# Mutations in a nanobody designed against archaeal ribosomal protein eS27

The target was the archaeal small ribosomal subunit protein eS27.

Target sequence: MPQIKQLILTPRSAFLKIKCPKCGMERIVFSHSTHKVYCEGCGELLVIPTGGKAIINSKEIKRVDL

Starting nanobody, numbered sequentially along the chain: QVKLQESGGGLVQPGGSLRLSCASSVPLSSIDVMGWYRQAPGKQRELVAGISIRGRTDYADSVKGRFTISRDDAKNTVFLQMNSLTTEDTAVYYCNAIRVRGGDQYDYWGQGTQVTVSS

The predicted pose of the binder on its target:
Amino acid sequence: MPQIKQLILTPRSAFLKIKCPKCGMERIVFSHSTHKVYCEGCGELLVIPTGGKAIINSKEIKRVDL
Amino acid sequence: QVKLQESGGGLVQPGGSLRLSCASSVPLSSIDVMGWYRQAPGKQRELVAGISIRGRTDYADSVKGRFTISRDDAKNTVFLQMNSLTTEDTAVYYCNAIRVRGGDQYDYWGQGTQVTVSS
Repeated sequence: MPQIKQLILTPRSAFLKIKCPKCGMERIVFSHSTHKVYCEGCGELLVIPTGGKAIINSKEIKRVDL
Repeated sequence: QVKLQESGGGLVQPGGSLRLSCASSVPLSSIDVMGWYRQAPGKQRELVAGISIRGRTDYADSVKGRFTISRDDAKNTVFLQMNSLTTEDTAVYYCNAIRVRGGDQYDYWGQGTQVTVSS
């Protein structure tokens, strides 16, 4: 069962602080990634591209104003 | 290819200060986000601070007011000034660079530098 807890609230691209749902490792990801992104700690698929806003598989998602 | 080299780690007493440096093999103007992460023994890697190409910053709650991330584009270097250190800040600190090209995210990591806060 995917654990998608938050949605991306704006159409503009942003950097997101996410936390791996399996191991809890934190990282920053691009909201409109065109590539799959995997957790470097455990290999869990974190970011699934859609041609626009990506689907983010994370325990927590925080938009960071970077 | 972006190569990152951390330096400035070491042993320090509680209440002390350290400044970490992360030298980049490419101009910082070609990097969208630089960040410092840390991993303490038995814990997962966590974001400490980030700074964008625009100079905007973000900090973990646990370090706000004590740590400052900054960049020097002429030196291709990002710094982490760490003040008022406690034993809870003991960790390997990693520098990270994120480049976004055509929507693709590319991550680059340094090898890490050890910070030990011990009385």

All structures and binding effects described here are computed predictions that only experiments could confirm.

Design 1. The binder's CDR3 loop received leucine in place of Val100, which lay against target Phe15 and Phe30, and serine in place of Gly103, which shared a backbone hydrogen bond with target Thr34. The design ranked about level with the starting nanobody, which remained the parent sequence. Both residues kept those contacts, and Ser103 also reached target Phe30 without evident benefit.

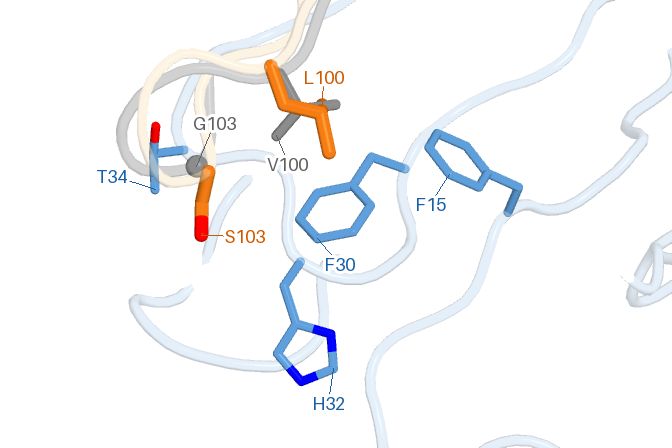
Leucine in place of Val100 and serine in place of Gly103, with old side chains gray, new ones orange, and target residues including Phe15, Phe30 and Thr34 blue. In every panel, a dashed line is a polar contact in that particular model; the text counts only contacts that most of the models share.

Design 2. Serine was put in place of Asp58, a CDR2 residue touching target Val64, and proline in place of Ile98, a CDR3 residue touching target Ile28. The predicted effect was negative. The binder could not be placed reliably on the target, so no contacts explained the loss, although proline may have distorted the base of CDR3.

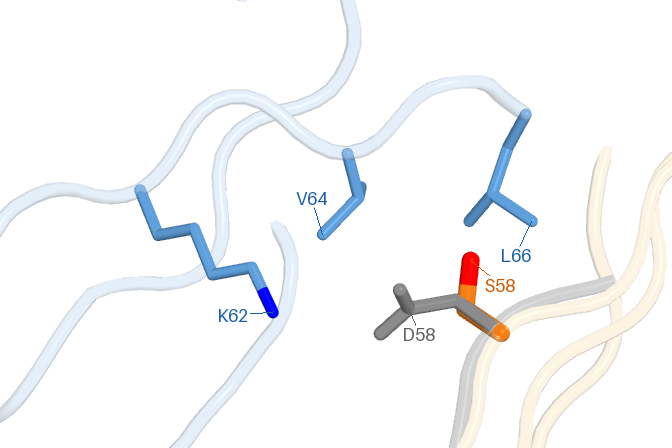
Serine in place of Asp58, superimposed on the parent's pose near target Lys62, Val64 and Leu66.

Design 3. The only mutation was arginine in place of Asp104, which hydrogen-bonded to target Thr34 and rested against His35. The predicted gain was large, and this became the parent sequence. Arg104 stayed against target His35, while the backbones of binder residues 102 to 104 each gained a hydrogen bond to target Thr34. A better-seated CDR3 probably outweighed losses elsewhere, including the salt bridge from binder Arg56 to target Asp65.

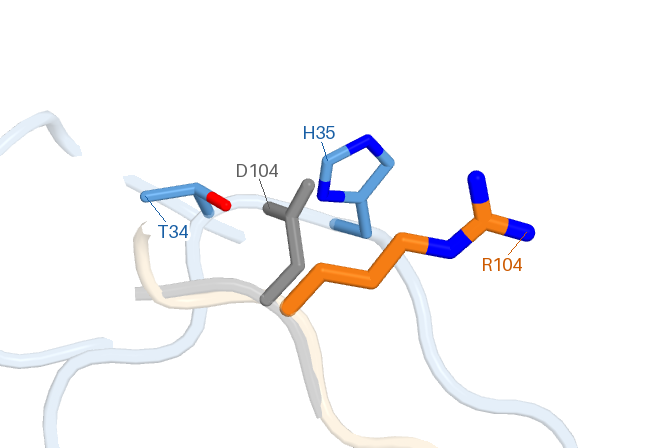
Arginine in place of Asp104, beside target Thr34 and His35.

Design 4. This design carried leucine in place of Ile98, which contacted target Ile28, and serine in place of Asp107, which formed a salt bridge with target Arg27. It ranked better, and both mutations were carried forward. Leu98 touched target Phe15 as well as Ile28, and Ser107 hydrogen-bonded to target Glu40. Binder Arg56 regained its salt bridge, while binder Arg45 lost one to target Glu40. Fuller hydrophobic packing may have helped, but neither mutation was tested alone.

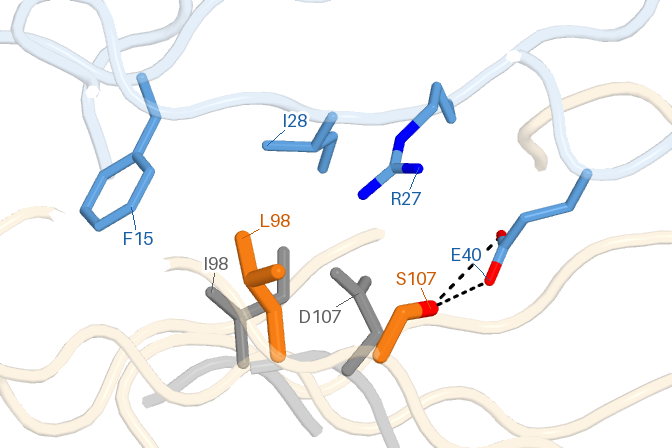
Leucine in place of Ile98 and serine in place of Asp107, with target Phe15, Arg27, Ile28 and Glu40.

Design 5. Methionine was introduced in place of Asp58, which lay against target Val64. The design scored far below the parent sequence. No dependable model of the complex emerged, leaving the cause unclear.

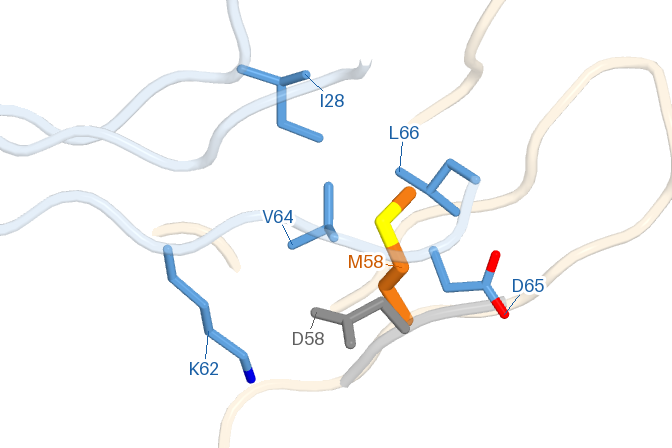
Methionine in place of Asp58, overlaid on the parent's pose near target Lys62, Val64 and Leu66.

Design 6. Alanine went in place of Gly103, whose backbone hydrogen-bonded to target Thr34. The modelled interface deteriorated. Ala103 touched that threonine and kept the bond between their backbones, but the additional bonds to it from binder residues 102 to 104 disappeared. Even a methyl group apparently disturbed the loop arrangement that had arrived with Arg104.

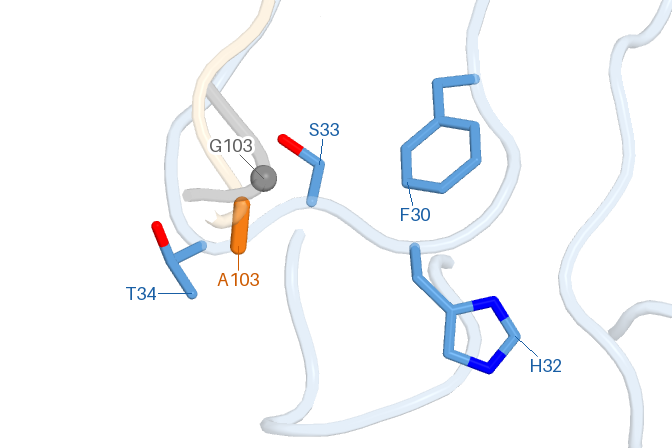
Alanine in place of Gly103, near target Phe30, His32, Ser33 and Thr34.

Design 7. CDR2 received methionine in place of Ile51, which grazed target Leu66, and leucine in place of Asp58, which contacted target Val64. The predicted effect was neutral, and neither mutation was kept. Met51 remained peripheral, while Leu58 reached both Val64 and Leu66 of the target, suggesting that extra hydrophobic contact here was worth little.

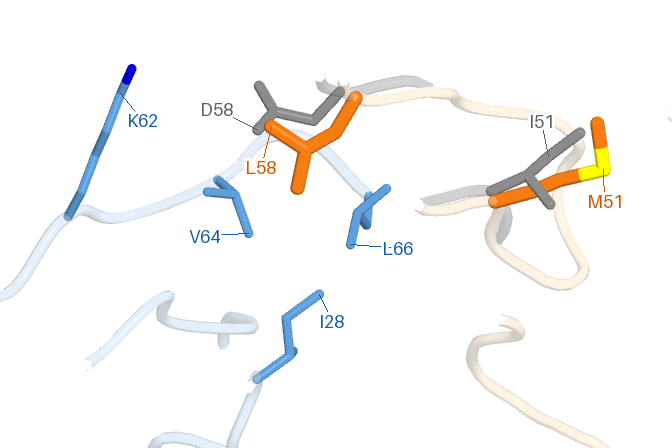
Methionine in place of Ile51 and leucine in place of Asp58, near target Val64 and Leu66.

Design 8. Serine in place of Val33, a CDR1 residue resting on target Phe15 and Leu66, was paired with valine in place of Thr57, which only brushed target Asp65 and Leu66. The pair ranked worse. Val57 stayed marginal, whereas Ser33 lost target Phe15 and scarcely reached Leu66. Putting a small polar group on this hydrophobic patch was the likelier cause.

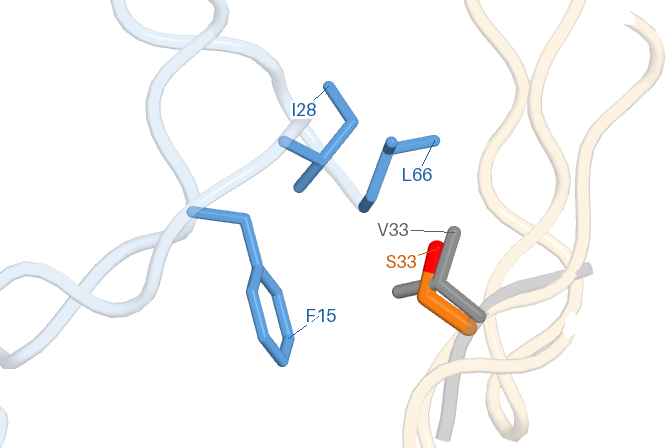
Serine in place of Val33, with target Phe15, Ile28 and Leu66.

Design 9. The mutations were isoleucine in place of Val100, which contacted target Phe15 and Phe30, and asparagine in place of Gly102, whose backbone bonded to target Thr34. The modelled interface improved, and the design became the parent sequence. Both positions kept the same partners, so their contacts did not explain the gain. The larger isoleucine may have covered the aromatic rings more fully, but Asn102 could also have contributed.

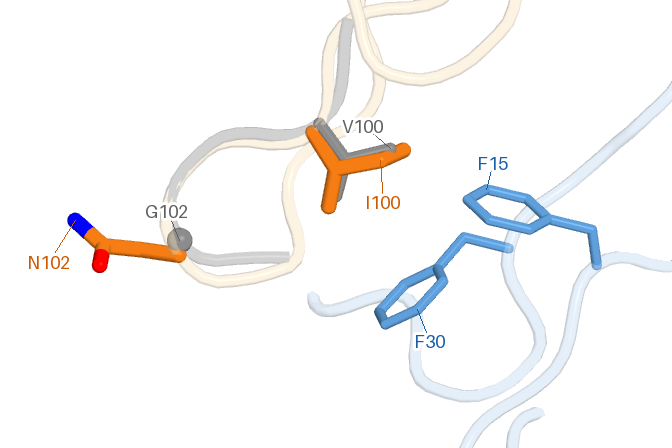
Isoleucine in place of Val100 and asparagine in place of Gly102, with target Phe15 and Phe30.

Design 10. Tyrosine was put in place of Ser52, which touched target Leu66, and valine in place of Gly103, a backbone partner of target Thr34. A large predicted loss followed. The complex could not be modelled with confidence; either bulkier residue might have crowded a site suited to a small one.

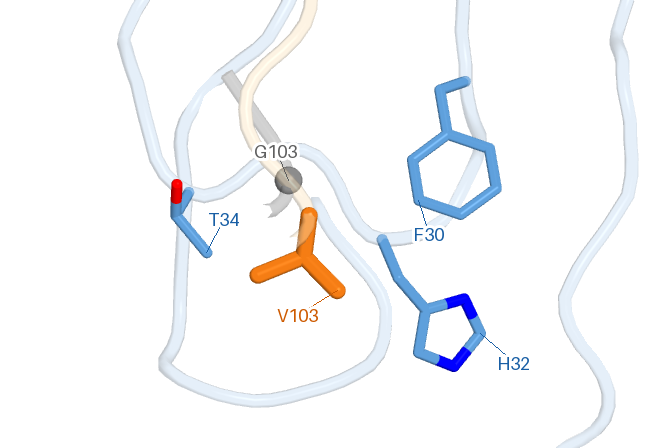
Valine in place of Gly103, near target Phe30, His32 and Thr34.

Design 11. This design had serine in place of Gly103 and isoleucine in place of Arg104. Both original residues bonded through their backbones to target Thr34, and the arginine also lay against target His35. It scored below the parent sequence. Ser103 preserved its bonds, but Ile104 kept only the histidine contact, and binder Gln105 lost a hydrogen bond to target Ser33. Since serine had been tolerated in design 1, removal of the arginine seemed the more probable cause.

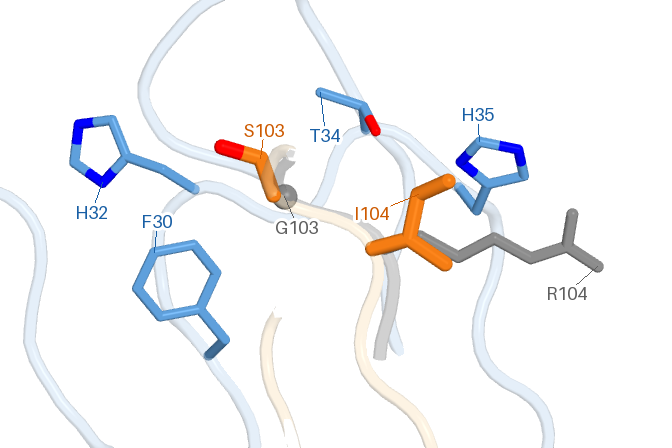
Serine in place of Gly103 and isoleucine in place of Arg104, beside target Thr34 and His35.

Design 12. Isoleucine in place of Asp58, which by now touched target Val64 and Leu66, accompanied tyrosine in place of Gln105. The glutamine lay against target Val29, Phe30 and Val37 and hydrogen-bonded to the target's Ser33 and Phe30 backbone. The design ranked far worse. Ile58 kept the same neighbours, and Tyr105 retained most contacts but lost the bond to target Ser33. Binder Arg104 traded its bond to target Thr34 for one to His35, suggesting that the bulky ring had shifted the loop.

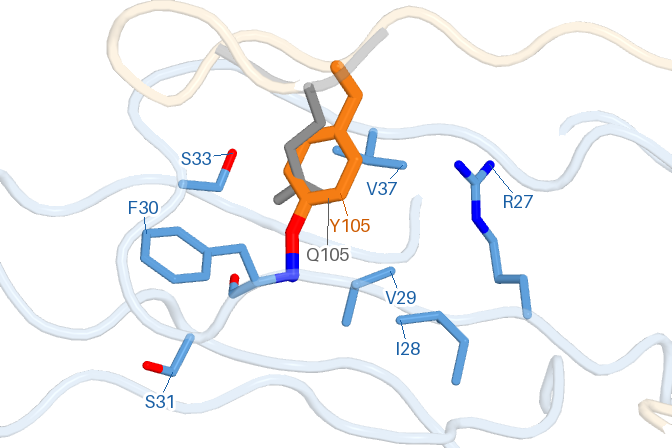
Tyrosine in place of Gln105, among target Val29, Phe30, Ser33 and Val37.

Design 13. Asparagine was tested in place of Asp32, a CDR1 residue in marginal contact with target Phe15. The ranking was essentially unchanged, and the parent sequence was retained. Asn32 was equally peripheral, so the charge here appeared to matter little.

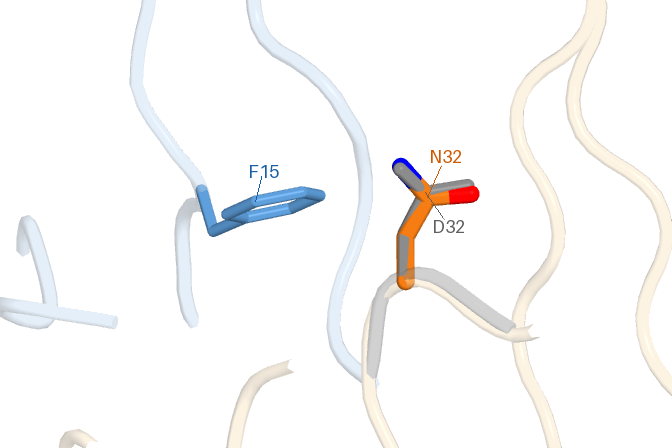
Asparagine in place of Asp32, near target Phe15.

Design 14. Asparagine in place of Asp32, at the edge of target Phe15, was combined with methionine in place of Asp58, against target Val64 and Leu66. The design scored about level with the parent sequence and was not adopted. The contacts were unchanged and did not explain why Met58 was tolerated here but not in the earlier background of design 5.

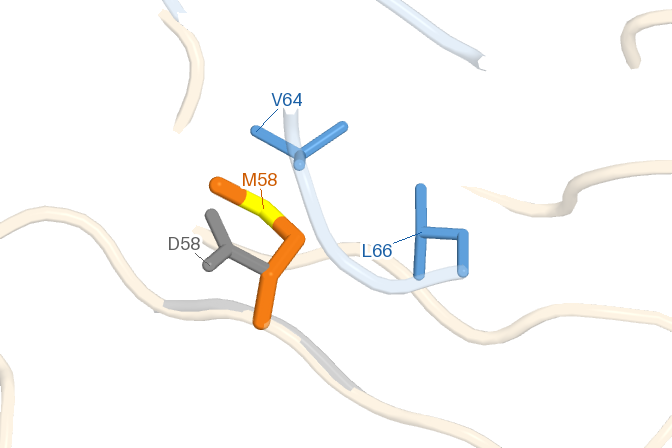
Methionine in place of Asp58, beside target Val64 and Leu66.

Design 15. CDR3 received glutamate in place of Asn102 and threonine in place of Gly103, both positions whose backbones bonded to target Thr34. The predicted effect was negative. Thr103 still bonded to that residue and also touched target Phe30, but Glu102 and binder Arg104 lost their bonds to it. As in design 6, added packing apparently failed to offset a disrupted hydrogen-bond network.

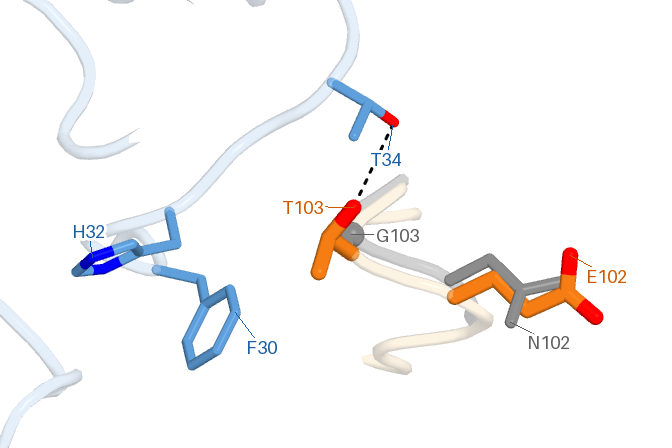
Glutamate in place of Asn102 and threonine in place of Gly103, with target Phe30, His32 and Thr34.

Design 16. Serine went in place of Gln105, which engaged target Val29, Phe30, Ser33 and Val37, and arginine in place of Ser107, which bonded to target Glu40. The result was a large predicted loss, with no reliable binding geometry. Serine was probably too short to reproduce the glutamine's contacts, and Arg107 may have been repelled by target Arg27.

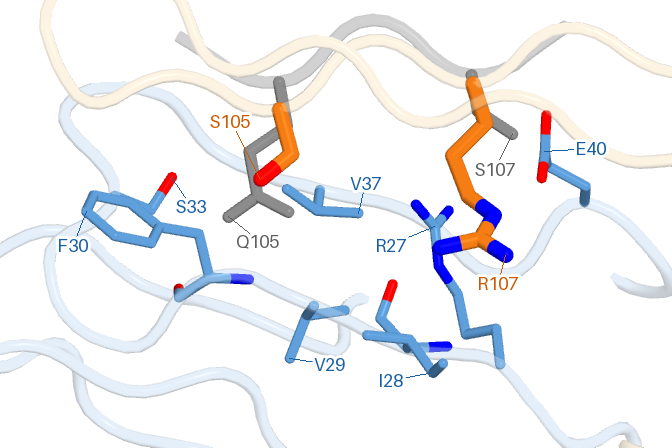
Serine in place of Gln105 and arginine in place of Ser107, superimposed on the parent's pose near target Arg27, Phe30 and Glu40.

Design 17. Arginine in place of Leu98, which contacted target Phe15 and Ile28, came with valine in place of Ile100, which contacted target Phe15 and Phe30. The modelled interface deteriorated sharply. Arg98 lost the phenylalanine contact and sat near the like charge of target Arg27. It bonded to the backbone of target Ile28, while binder Tyr37 ceased to do so. Val100 kept its contacts and had served in earlier parents, pointing to arginine as the main liability.

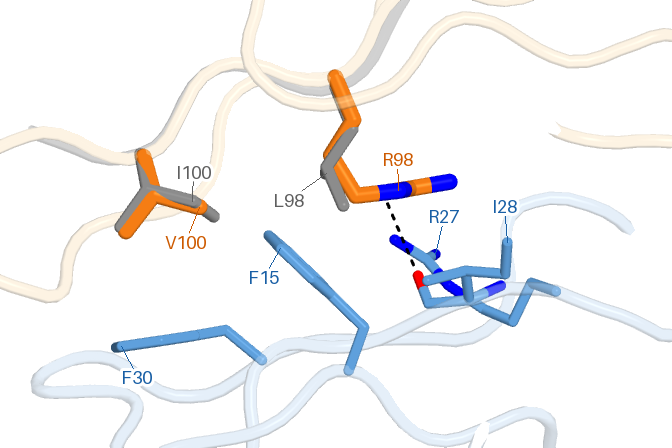
Arginine in place of Leu98 and valine in place of Ile100, with target Phe15, Arg27, Ile28 and Phe30.

Design 18. Leucine was introduced in place of Ser52, next to target Leu66, and glutamate in place of Ser107, the hydrogen-bond partner of target Glu40. The design ranked far below the parent sequence. Its position on the target was uncertain, so crowding by Leu52 and repulsion between Glu107 and target Glu40 remained conjectures.

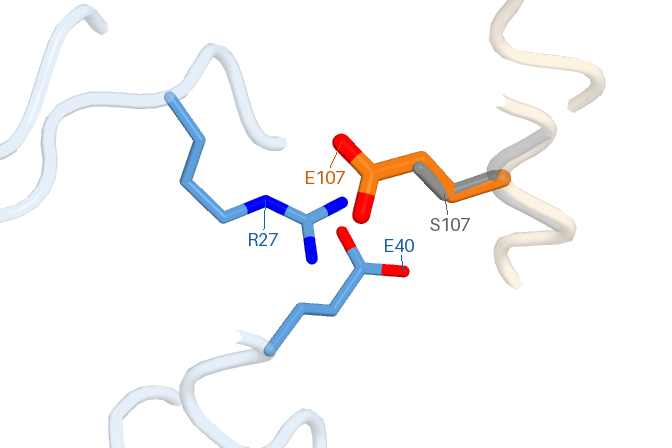
Glutamate in place of Ser107, overlaid on the parent's pose near target Arg27 and Glu40.

Design 19. The binder received serine in place of Ile51, which hardly reached target Leu66, and glutamate in place of Leu98, which rested on target Phe15 and Ile28. It ranked worse. Ser51 stayed peripheral, while Glu98 formed a salt bridge with target Arg27 but gave up both hydrophobic contacts. Binder Gln105 also lost contacts with target Phe30, Ser33 and Val37. The charge pair apparently could not make up for the lost packing.

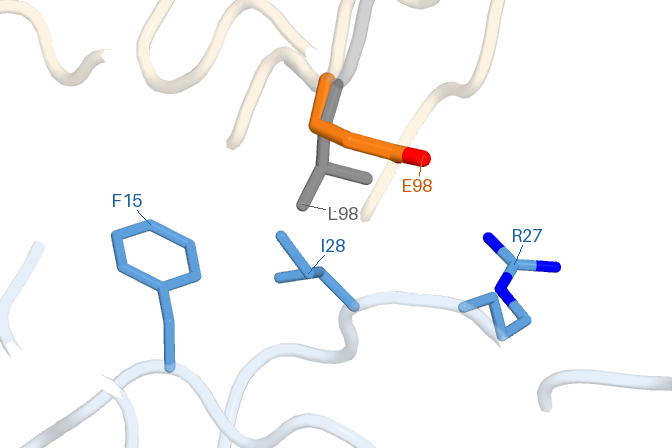
Glutamate in place of Leu98, with target Phe15, Arg27 and Ile28.

Design 9 was the best overall and ranked far above the starting nanobody, with a confidently predicted interface. It carried leucine in place of Ile98, isoleucine in place of Val100, asparagine in place of Gly102, arginine in place of Asp104 and serine in place of Asp107, all in CDR3.

Final sequence: QVKLQESGGGLVQPGGSLRLSCASSVPLSSIDVMGWYRQAPGKQRELVAGISIRGRTDYADSVKGRFTISRDDAKNTVFLQMNSLTTEDTAVYYCNALRIRNGRQYSYWGQGTQVTVSS

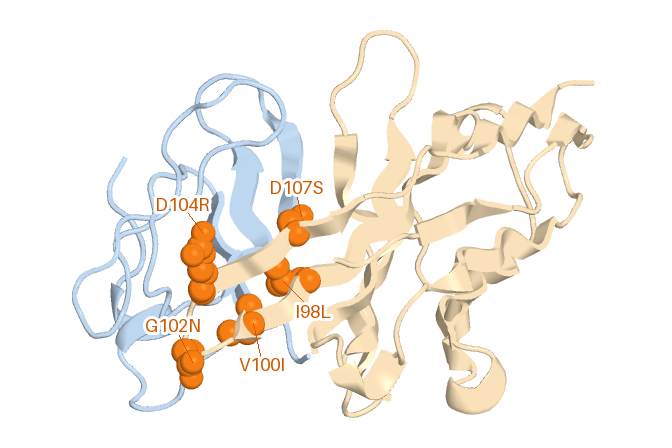
The final complex, with the target pale blue, the binder pale orange and side chains that differ from the start as orange spheres.

The predictions favored a CDR3 with aliphatic residues, Leu98 and Ile100, over target Phe15, Ile28 and Phe30, followed by a turn whose backbone bonded to target Thr34. That turn ranked best with Asn102, Gly103 and Arg104, the arginine being the only mutation to give a predicted gain on its own. Gln105 supplied both packing and hydrogen bonds, and the small, polar Ser107 suited target Glu40. Outside CDR3, the models favored hydrophobic Val33 and small Ser52 near target Leu66. Binder Arg56 and framework residues Tyr37, Gln44, Arg45, Leu47 and Trp109 also carried the interface but were never varied.

The predictions disfavored charge at binder position 98, most side chains at 103, replacement of Gln105, bulk at 52 and long charged residues at 107, although most of this evidence came from paired mutations. Changes at binder positions 32, 51 and 58 offered no predicted gain.